Researcher: What surface of the target does this binder cover?

Modeller: A helical stretch of RecQ-mediated genome instability protein 2, plus neighbouring strands and loops. The 82-residue minibinder meets it mainly through its second, third and fourth helices. All structures and binding effects here are computed, not measured.

Researcher: The target sequence is: MSGGKFAQPARKLHAQDILQLQNIGDQWCFREDTFSFSVHLIWAQGKVVSYSQDKNEVTLDDGGFKITVTNCQNIPGGNSWILEGQYVMVVGEIEQVGNTRVVQAIKMADLSTNTVHQSTWKHEVAEIKMLLKQNPSMCR

The starting binder, our first incumbent, is: MTEAERKIKEAFKKSKNLDEAAERFLEAAEKAKSPEEVTALLREFREALRDPKKRGGVVDPGYFSGEMKDIDEFDKGYRELQ

This is the structural model for those sequences.
């Protein structure tokens, strides 16, 4: 069935933003003062500071904040390339495991040699927030 | 041509590679006087990454490899909602 369930583009968010998301009415939301938007897909980036092969989990550091990425074994191409010290991107879904917020991976890519994506990440995040402030219909 | 288009075109013209162009983009963004100017610069820089004509002689060293092409498709929805 054709669906609009992925019609919402991934929200480019810093690790700090992801950790602050609120679940309201069974929907994940970013909230800052009167500005808010729903979050279905996350686009995150960061440095791999640990990788648990037993759990298929990666910890990313972005700006000193850390997030856990789960389900890495199921990304396209598998997870055999993942190493500590890499800079990666991940697209995934928010998951609550007990008291811990994580991102369940759908796609990951190694950006270690792509200094352009590393350098522009904070501006990409700022752009998404600016676009959403200017386009309220996209915030749903 | 917008001011952002001019600045990014000049950034690539002065650059030998994408890293140098990115550094010049970051310098321009630091000097920007508004968030709107920063966003305009970022959009022009991103378009130059995707369009060889906008990069002048700066070579794309695999920026849009297969994995990066898939990532670009996720980003595309925001461009189409403008």

Each variant mutates the incumbent, the best binder so far. Would G77R with L81R hurt binding?

Modeller: In helix 4, Gly77 grazes target Pro9, while Leu81 rests against Pro9 and Met138. Yes, the pair is predicted to hurt. No reliable binding arrangement emerges; two long, charged side chains may suit this nonpolar patch poorly.

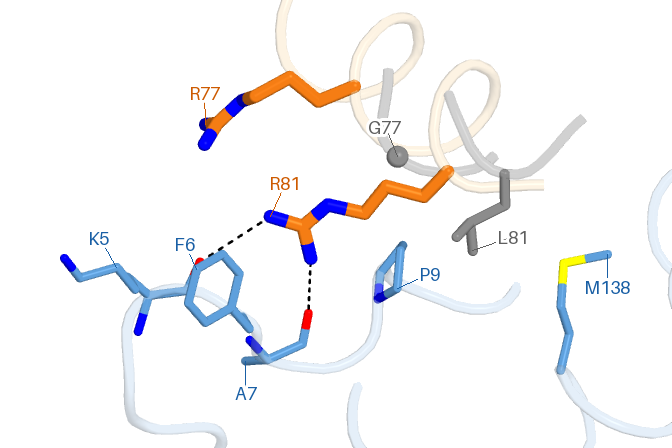
G77R and L81R near target Pro9 and Met138, with old side chains gray, new ones orange and target residues blue. Each close-up shows one of several predicted models, with close polar atoms joined by dashes; the description keeps to bonds found in a majority of the models.

Researcher: Briefly, what is the expected effect of M68Q with L81N?

Modeller: Met68, also in helix 4, touches target Leu111 and His117; Leu81 touches target Pro9 and Met138. Binding is expected to diminish. The new placement is uncertain, but either amide could sacrifice hydrophobic contact.

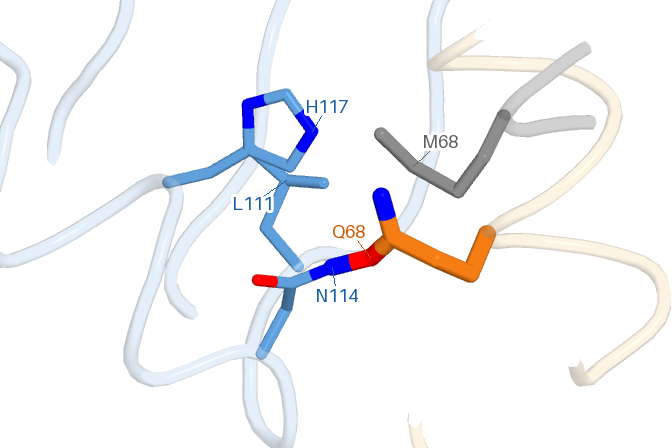
M68Q beside target Leu111, Asn114 and His117.

Researcher: Is F25H an improvement?

Modeller: Phe25, in helix 2, lies against target Thr120 and His123. No, it is a predicted regression. Histidine's contacts are unclear, though its smaller, more polar ring probably covers that surface less well.

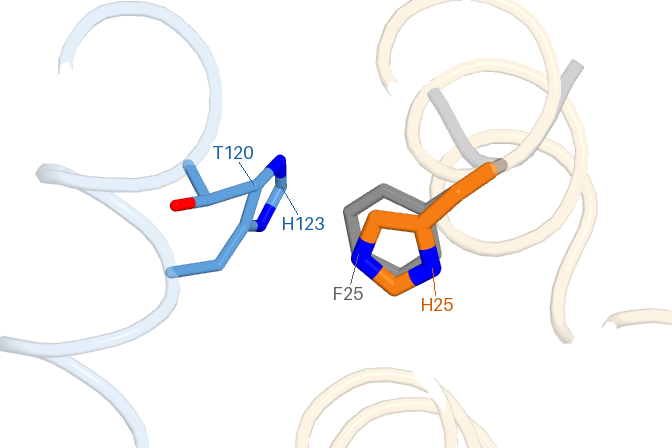
F25H overlaid on the incumbent's pose, by target Thr120 and His123.

Researcher: True or false: L49Y strengthens binding.

Modeller: Leu49, in helix 3, touches target Val116. False; predicted binding is essentially unchanged, so the incumbent stays. Tyrosine meets the same valine, apparently adding nothing useful.

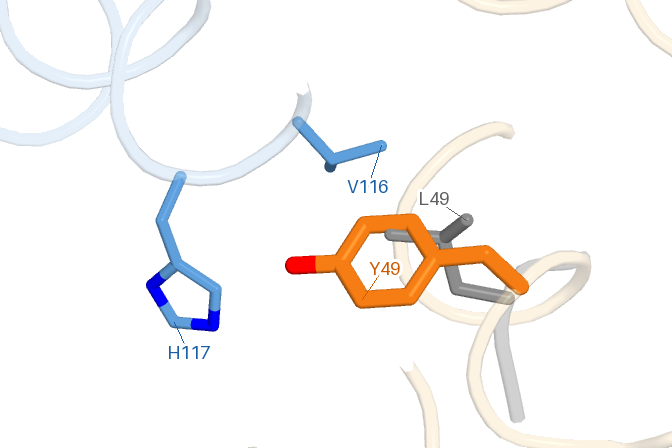
L49Y near target Val116 and His117.

Researcher: Does A22L make this a better binder?

Modeller: Ala22, in helix 2, scarcely reaches target Val116. Yes, it is predicted to be far better, and becomes the incumbent. Leucine contacts target Thr115, Val116 and Ser119, probably filling space that alanine leaves empty. Binder Leu18 also gains contact with that valine.

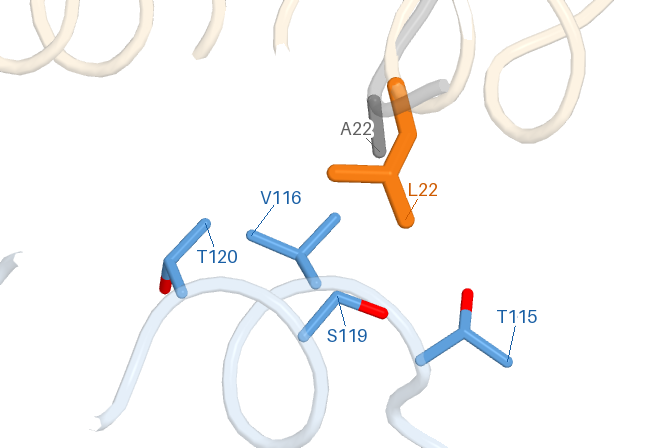
A22L among target Thr115, Val116 and Ser119.

Researcher: Summarise the consequence of D70E with F74L.

Modeller: In helix 4, Asp70 forms a salt bridge with target Lys107, and Phe74 meets target Trp43, Val91 and Lys107. Modelled binding is enhanced, and both mutations carry forward. Glu70 keeps the bridge, Leu74 still touches the tryptophan, and binder Arg43 gains a bridge to target Glu127. The longer acid or smaller hydrophobe may fit these strands better; their contributions aren't separable.

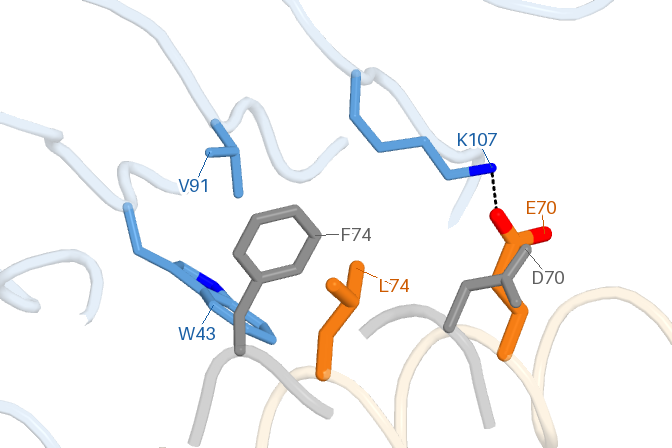
D70E and F74L by target Trp43, Val91 and Lys107.

Researcher: Would A29V with Y78E hurt?

Modeller: Ala29, in helix 2, brushes target His123; Tyr78, in helix 4, covers target Pro9, Ile128, Leu131 and Met138. Yes, it's predicted to hurt greatly. Val29 contacts the histidine, while Glu78 lies against target Pro9, Ala10 and Trp43. A charge in those largely nonpolar surroundings may be costly, though valine could contribute, since binder Phe25 loses target His123.

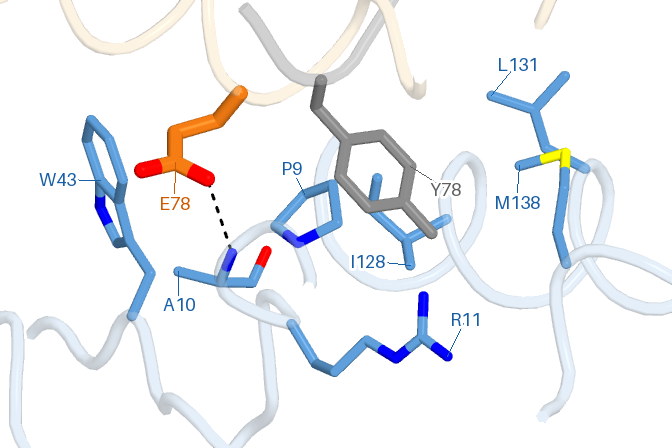
Y78E amid target Pro9, Ala10, Trp43 and Ile128.

Researcher: What effect should I expect from R46M with L81F?

Modeller: Arg46, in helix 3, pairs with target Glu124 and Glu127; Leu81 now touches target Pro9. Expect no real effect, so neither is kept. Met46 loses those salt bridges and only skims target His117, while Phe81 reaches target Asn135 and Met138. A loss and a gain might cancel.

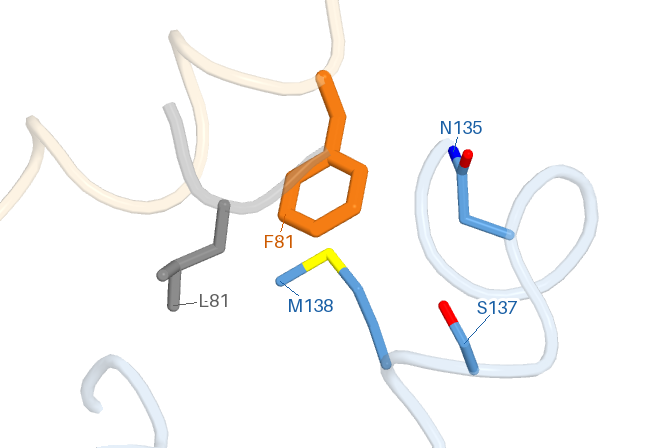
L81F near target Asn135 and Met138, with the incumbent overlaid on the variant's pose.

Researcher: Does P35L with L42R represent an improvement?

Modeller: In helix 3, Pro35 grazes target Met130, and Leu42 nestles against target His123, Glu124 and Glu127. No, it is a large predicted regression, with no dependable pose. Despite the nearby acids, arginine may fit badly where leucine sits; replacing proline could also alter the helix's start.

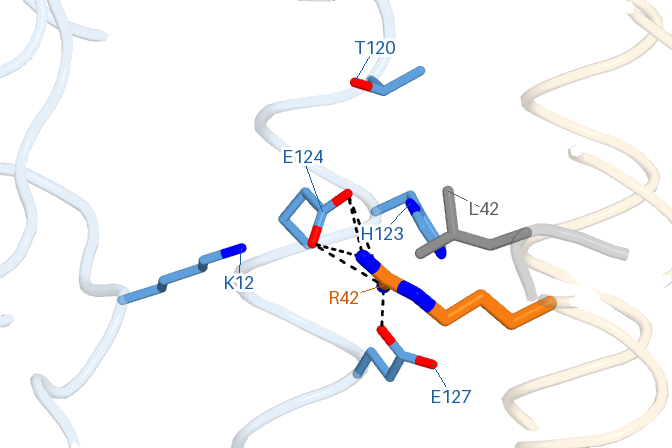
L42R by target His123, Glu124 and Glu127.

Researcher: True or false: L26Y with I71E strengthens binding.

Modeller: Leu26, in helix 2, touches target Ser119; Ile71, in helix 4, meets target Trp43 and Ala109. False; computed binding is much weaker. The geometry is unresolved, but burying an acid against that hydrophobic surface, or crowding from tyrosine, could explain it.

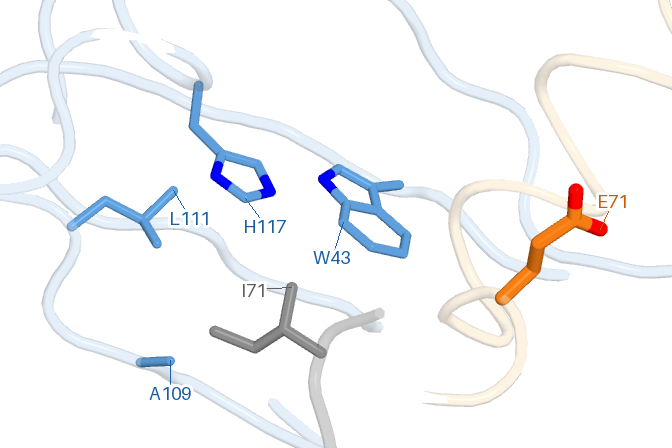
I71E overlaid on the incumbent's pose, near target Trp43 and Ala109.

Researcher: Does E67F make a better binder?

Modeller: Glu67, in helix 4, currently forms a salt bridge with target Lys107. No, a worse one, by prediction. Phenylalanine contacts target Met89 and Ala109, while binder Met68 loses target Leu111. The bulky ring may disturb its neighbour without repaying the lost bridge.

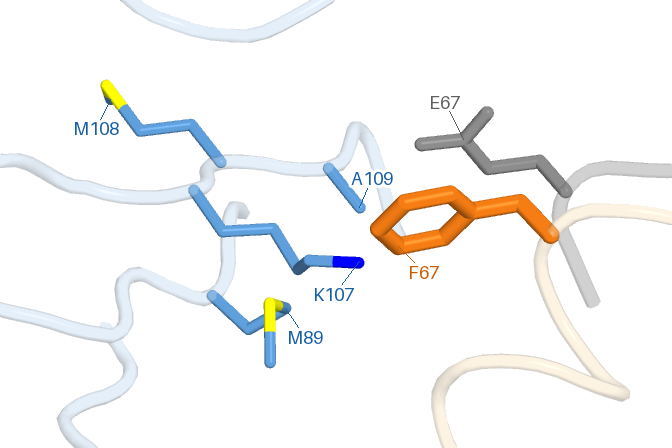
E67F beside target Met89, Lys107 and Ala109.

Researcher: Summarise what D19Y with F25K does to binding.

Modeller: In helix 2, Asp19 hydrogen-bonds to target Thr115, and Phe25 covers target Thr120 and His123. Predicted binding is sharply reduced. The binder shifts: Tyr19 meets target Val116, binder Leu18 and Leu22 lose it, and Lys25 finds no lasting partner. Losing phenylalanine plausibly matters, as F25H suggests, but tyrosine may also displace the leucines.

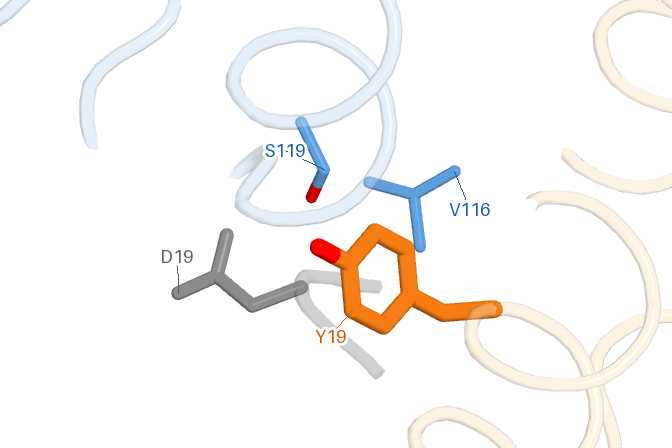
D19Y near target Val116 and Ser119, with the incumbent overlaid on the variant's pose.

Researcher: Would E67I with Y78N hurt?

Modeller: Glu67 pairs with target Lys107; Tyr78 covers target Pro9, Ile128, Leu131 and Met138. No, it's actually predicted to help, and this becomes the incumbent. Ile67 touches target Ala109, while Asn78 hydrogen-bonds to target Ala10's backbone and contacts Ile128. Binder Gln82 gains a hydrogen bond to target Glu127. Isoleucine may fit more easily than phenylalanine, and a neutral amide more easily than glutamate, but neither earns credit alone.

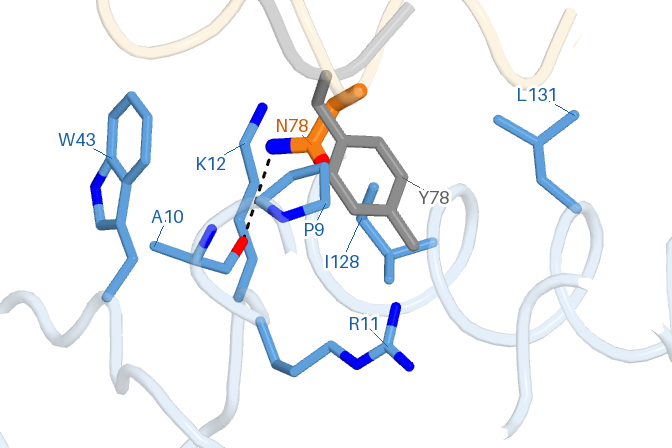
Y78N by target Pro9, Ala10 and Ile128.

Researcher: In short, what is expected from V38T with G77Y?

Modeller: Val38, in helix 3, leans on target His123; Gly77 just reaches target Pro9. Binding is expected to diminish greatly. Without a trustworthy pose, I can only suggest that tyrosine lacks room or that threonine weakens a nonpolar contact.

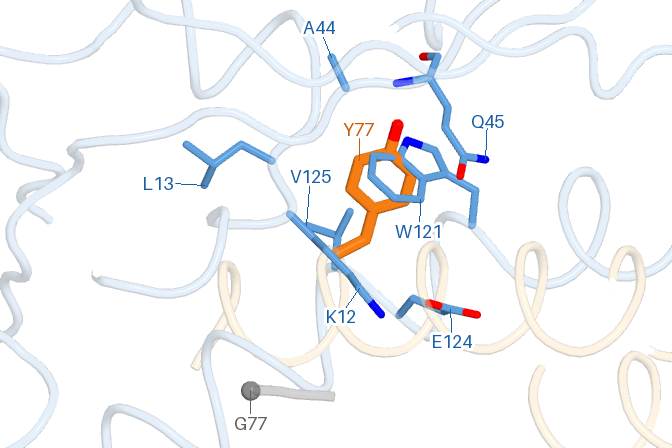
G77Y overlaid on the incumbent's pose, with target Lys12, Trp121 and Glu124.

Researcher: Is L18H with L22K an improvement?

Modeller: Both helix 2 leucines touch target Val116, and Leu22 also meets target Thr115 and Ser119. No, a severe regression is predicted. The new contacts are uncertain, but polar replacements probably undo the hydrophobic cover over that valine.

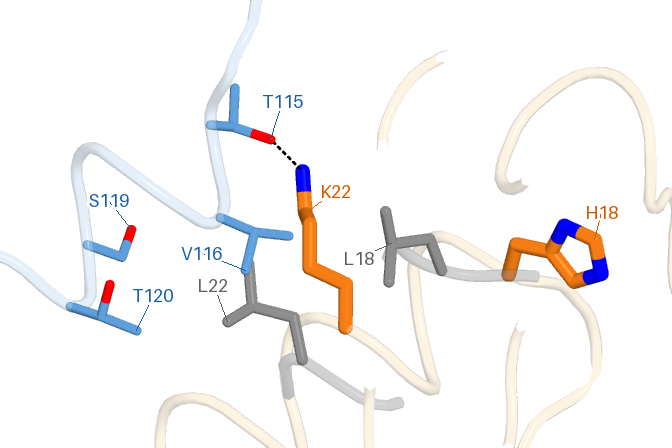
L18H and L22K near target Thr115, Val116 and Ser119.

Researcher: True or false: M68D with E80Y strengthens binding.

Modeller: In helix 4, Met68 now touches target Asn114 and His117; Glu80 has no consistent target partner. False; modelled binding weakens. Asp68 hydrogen-bonds to that asparagine, and Tyr80 contacts target Pro9 and Ile128 and bonds to Ala10's backbone. However, binder Asn78 and Leu81 lose nonpolar contacts. Tyrosine may compete with its neighbours, or methionine's loss may outweigh the gains.

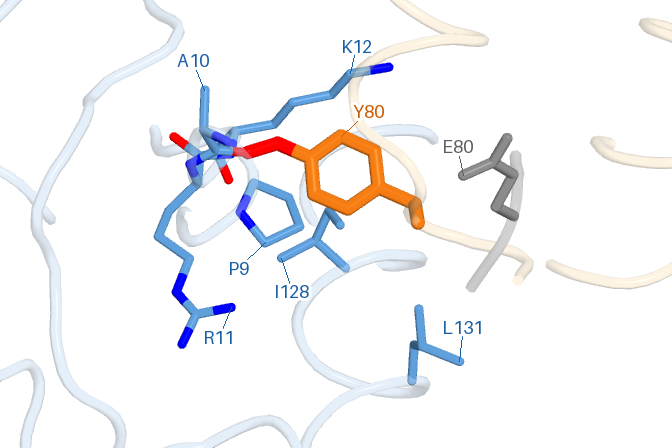
E80Y by target Pro9, Ala10 and Ile128, with the incumbent overlaid on the variant's pose.

Researcher: Which design ranks best overall?

Modeller: The one carrying A22L, E67I, D70E, F74L and Y78N. It is predicted to bind far better than the start, with a confidently modelled interface.

Its sequence is: MTEAERKIKEAFKKSKNLDEALERFLEAAEKAKSPEEVTALLREFREALRDPKKRGGVVDPGYFSGIMKEIDELDKGNRELQ

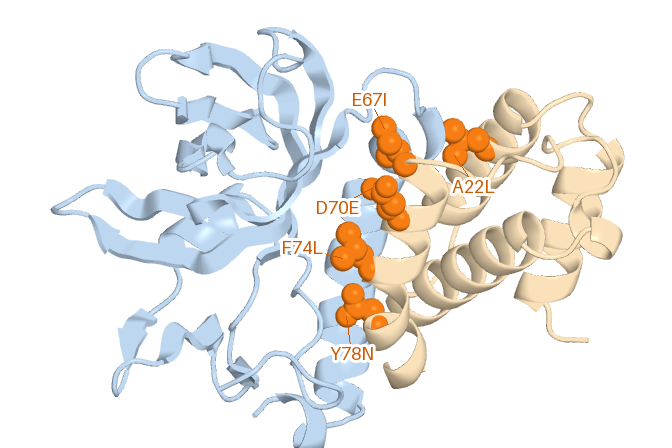
The final complex, with the target pale blue, the binder pale orange and mutated side chains as orange spheres.

Researcher: What does this target want from a binder?

Modeller: The predictions favor hydrophobic cover along the target helix from Thr115 to His123. The clearest evidence, from single mutations, supports binder Leu22 and Phe25. Paired mutations suggest keeping binder Leu18, Val38, Leu42, Met68, Ile71 and Leu81 nonpolar too.

Against the target's strands, the favored combination puts binder Ile67 on Ala109, Leu74 on Trp43 and acidic Glu70 beside Lys107. Nearby, neutral binder Asn78 hydrogen-bonds to the target loop at Ala10.

The predictions disfavor phenylalanine at binder position 67 and, less certainly, bulk at 77 or charge at 22, 25, 42, 68, 71, 78 and 81. They seem to reward side chains that fill available space while leaving their neighbours' packing largely intact.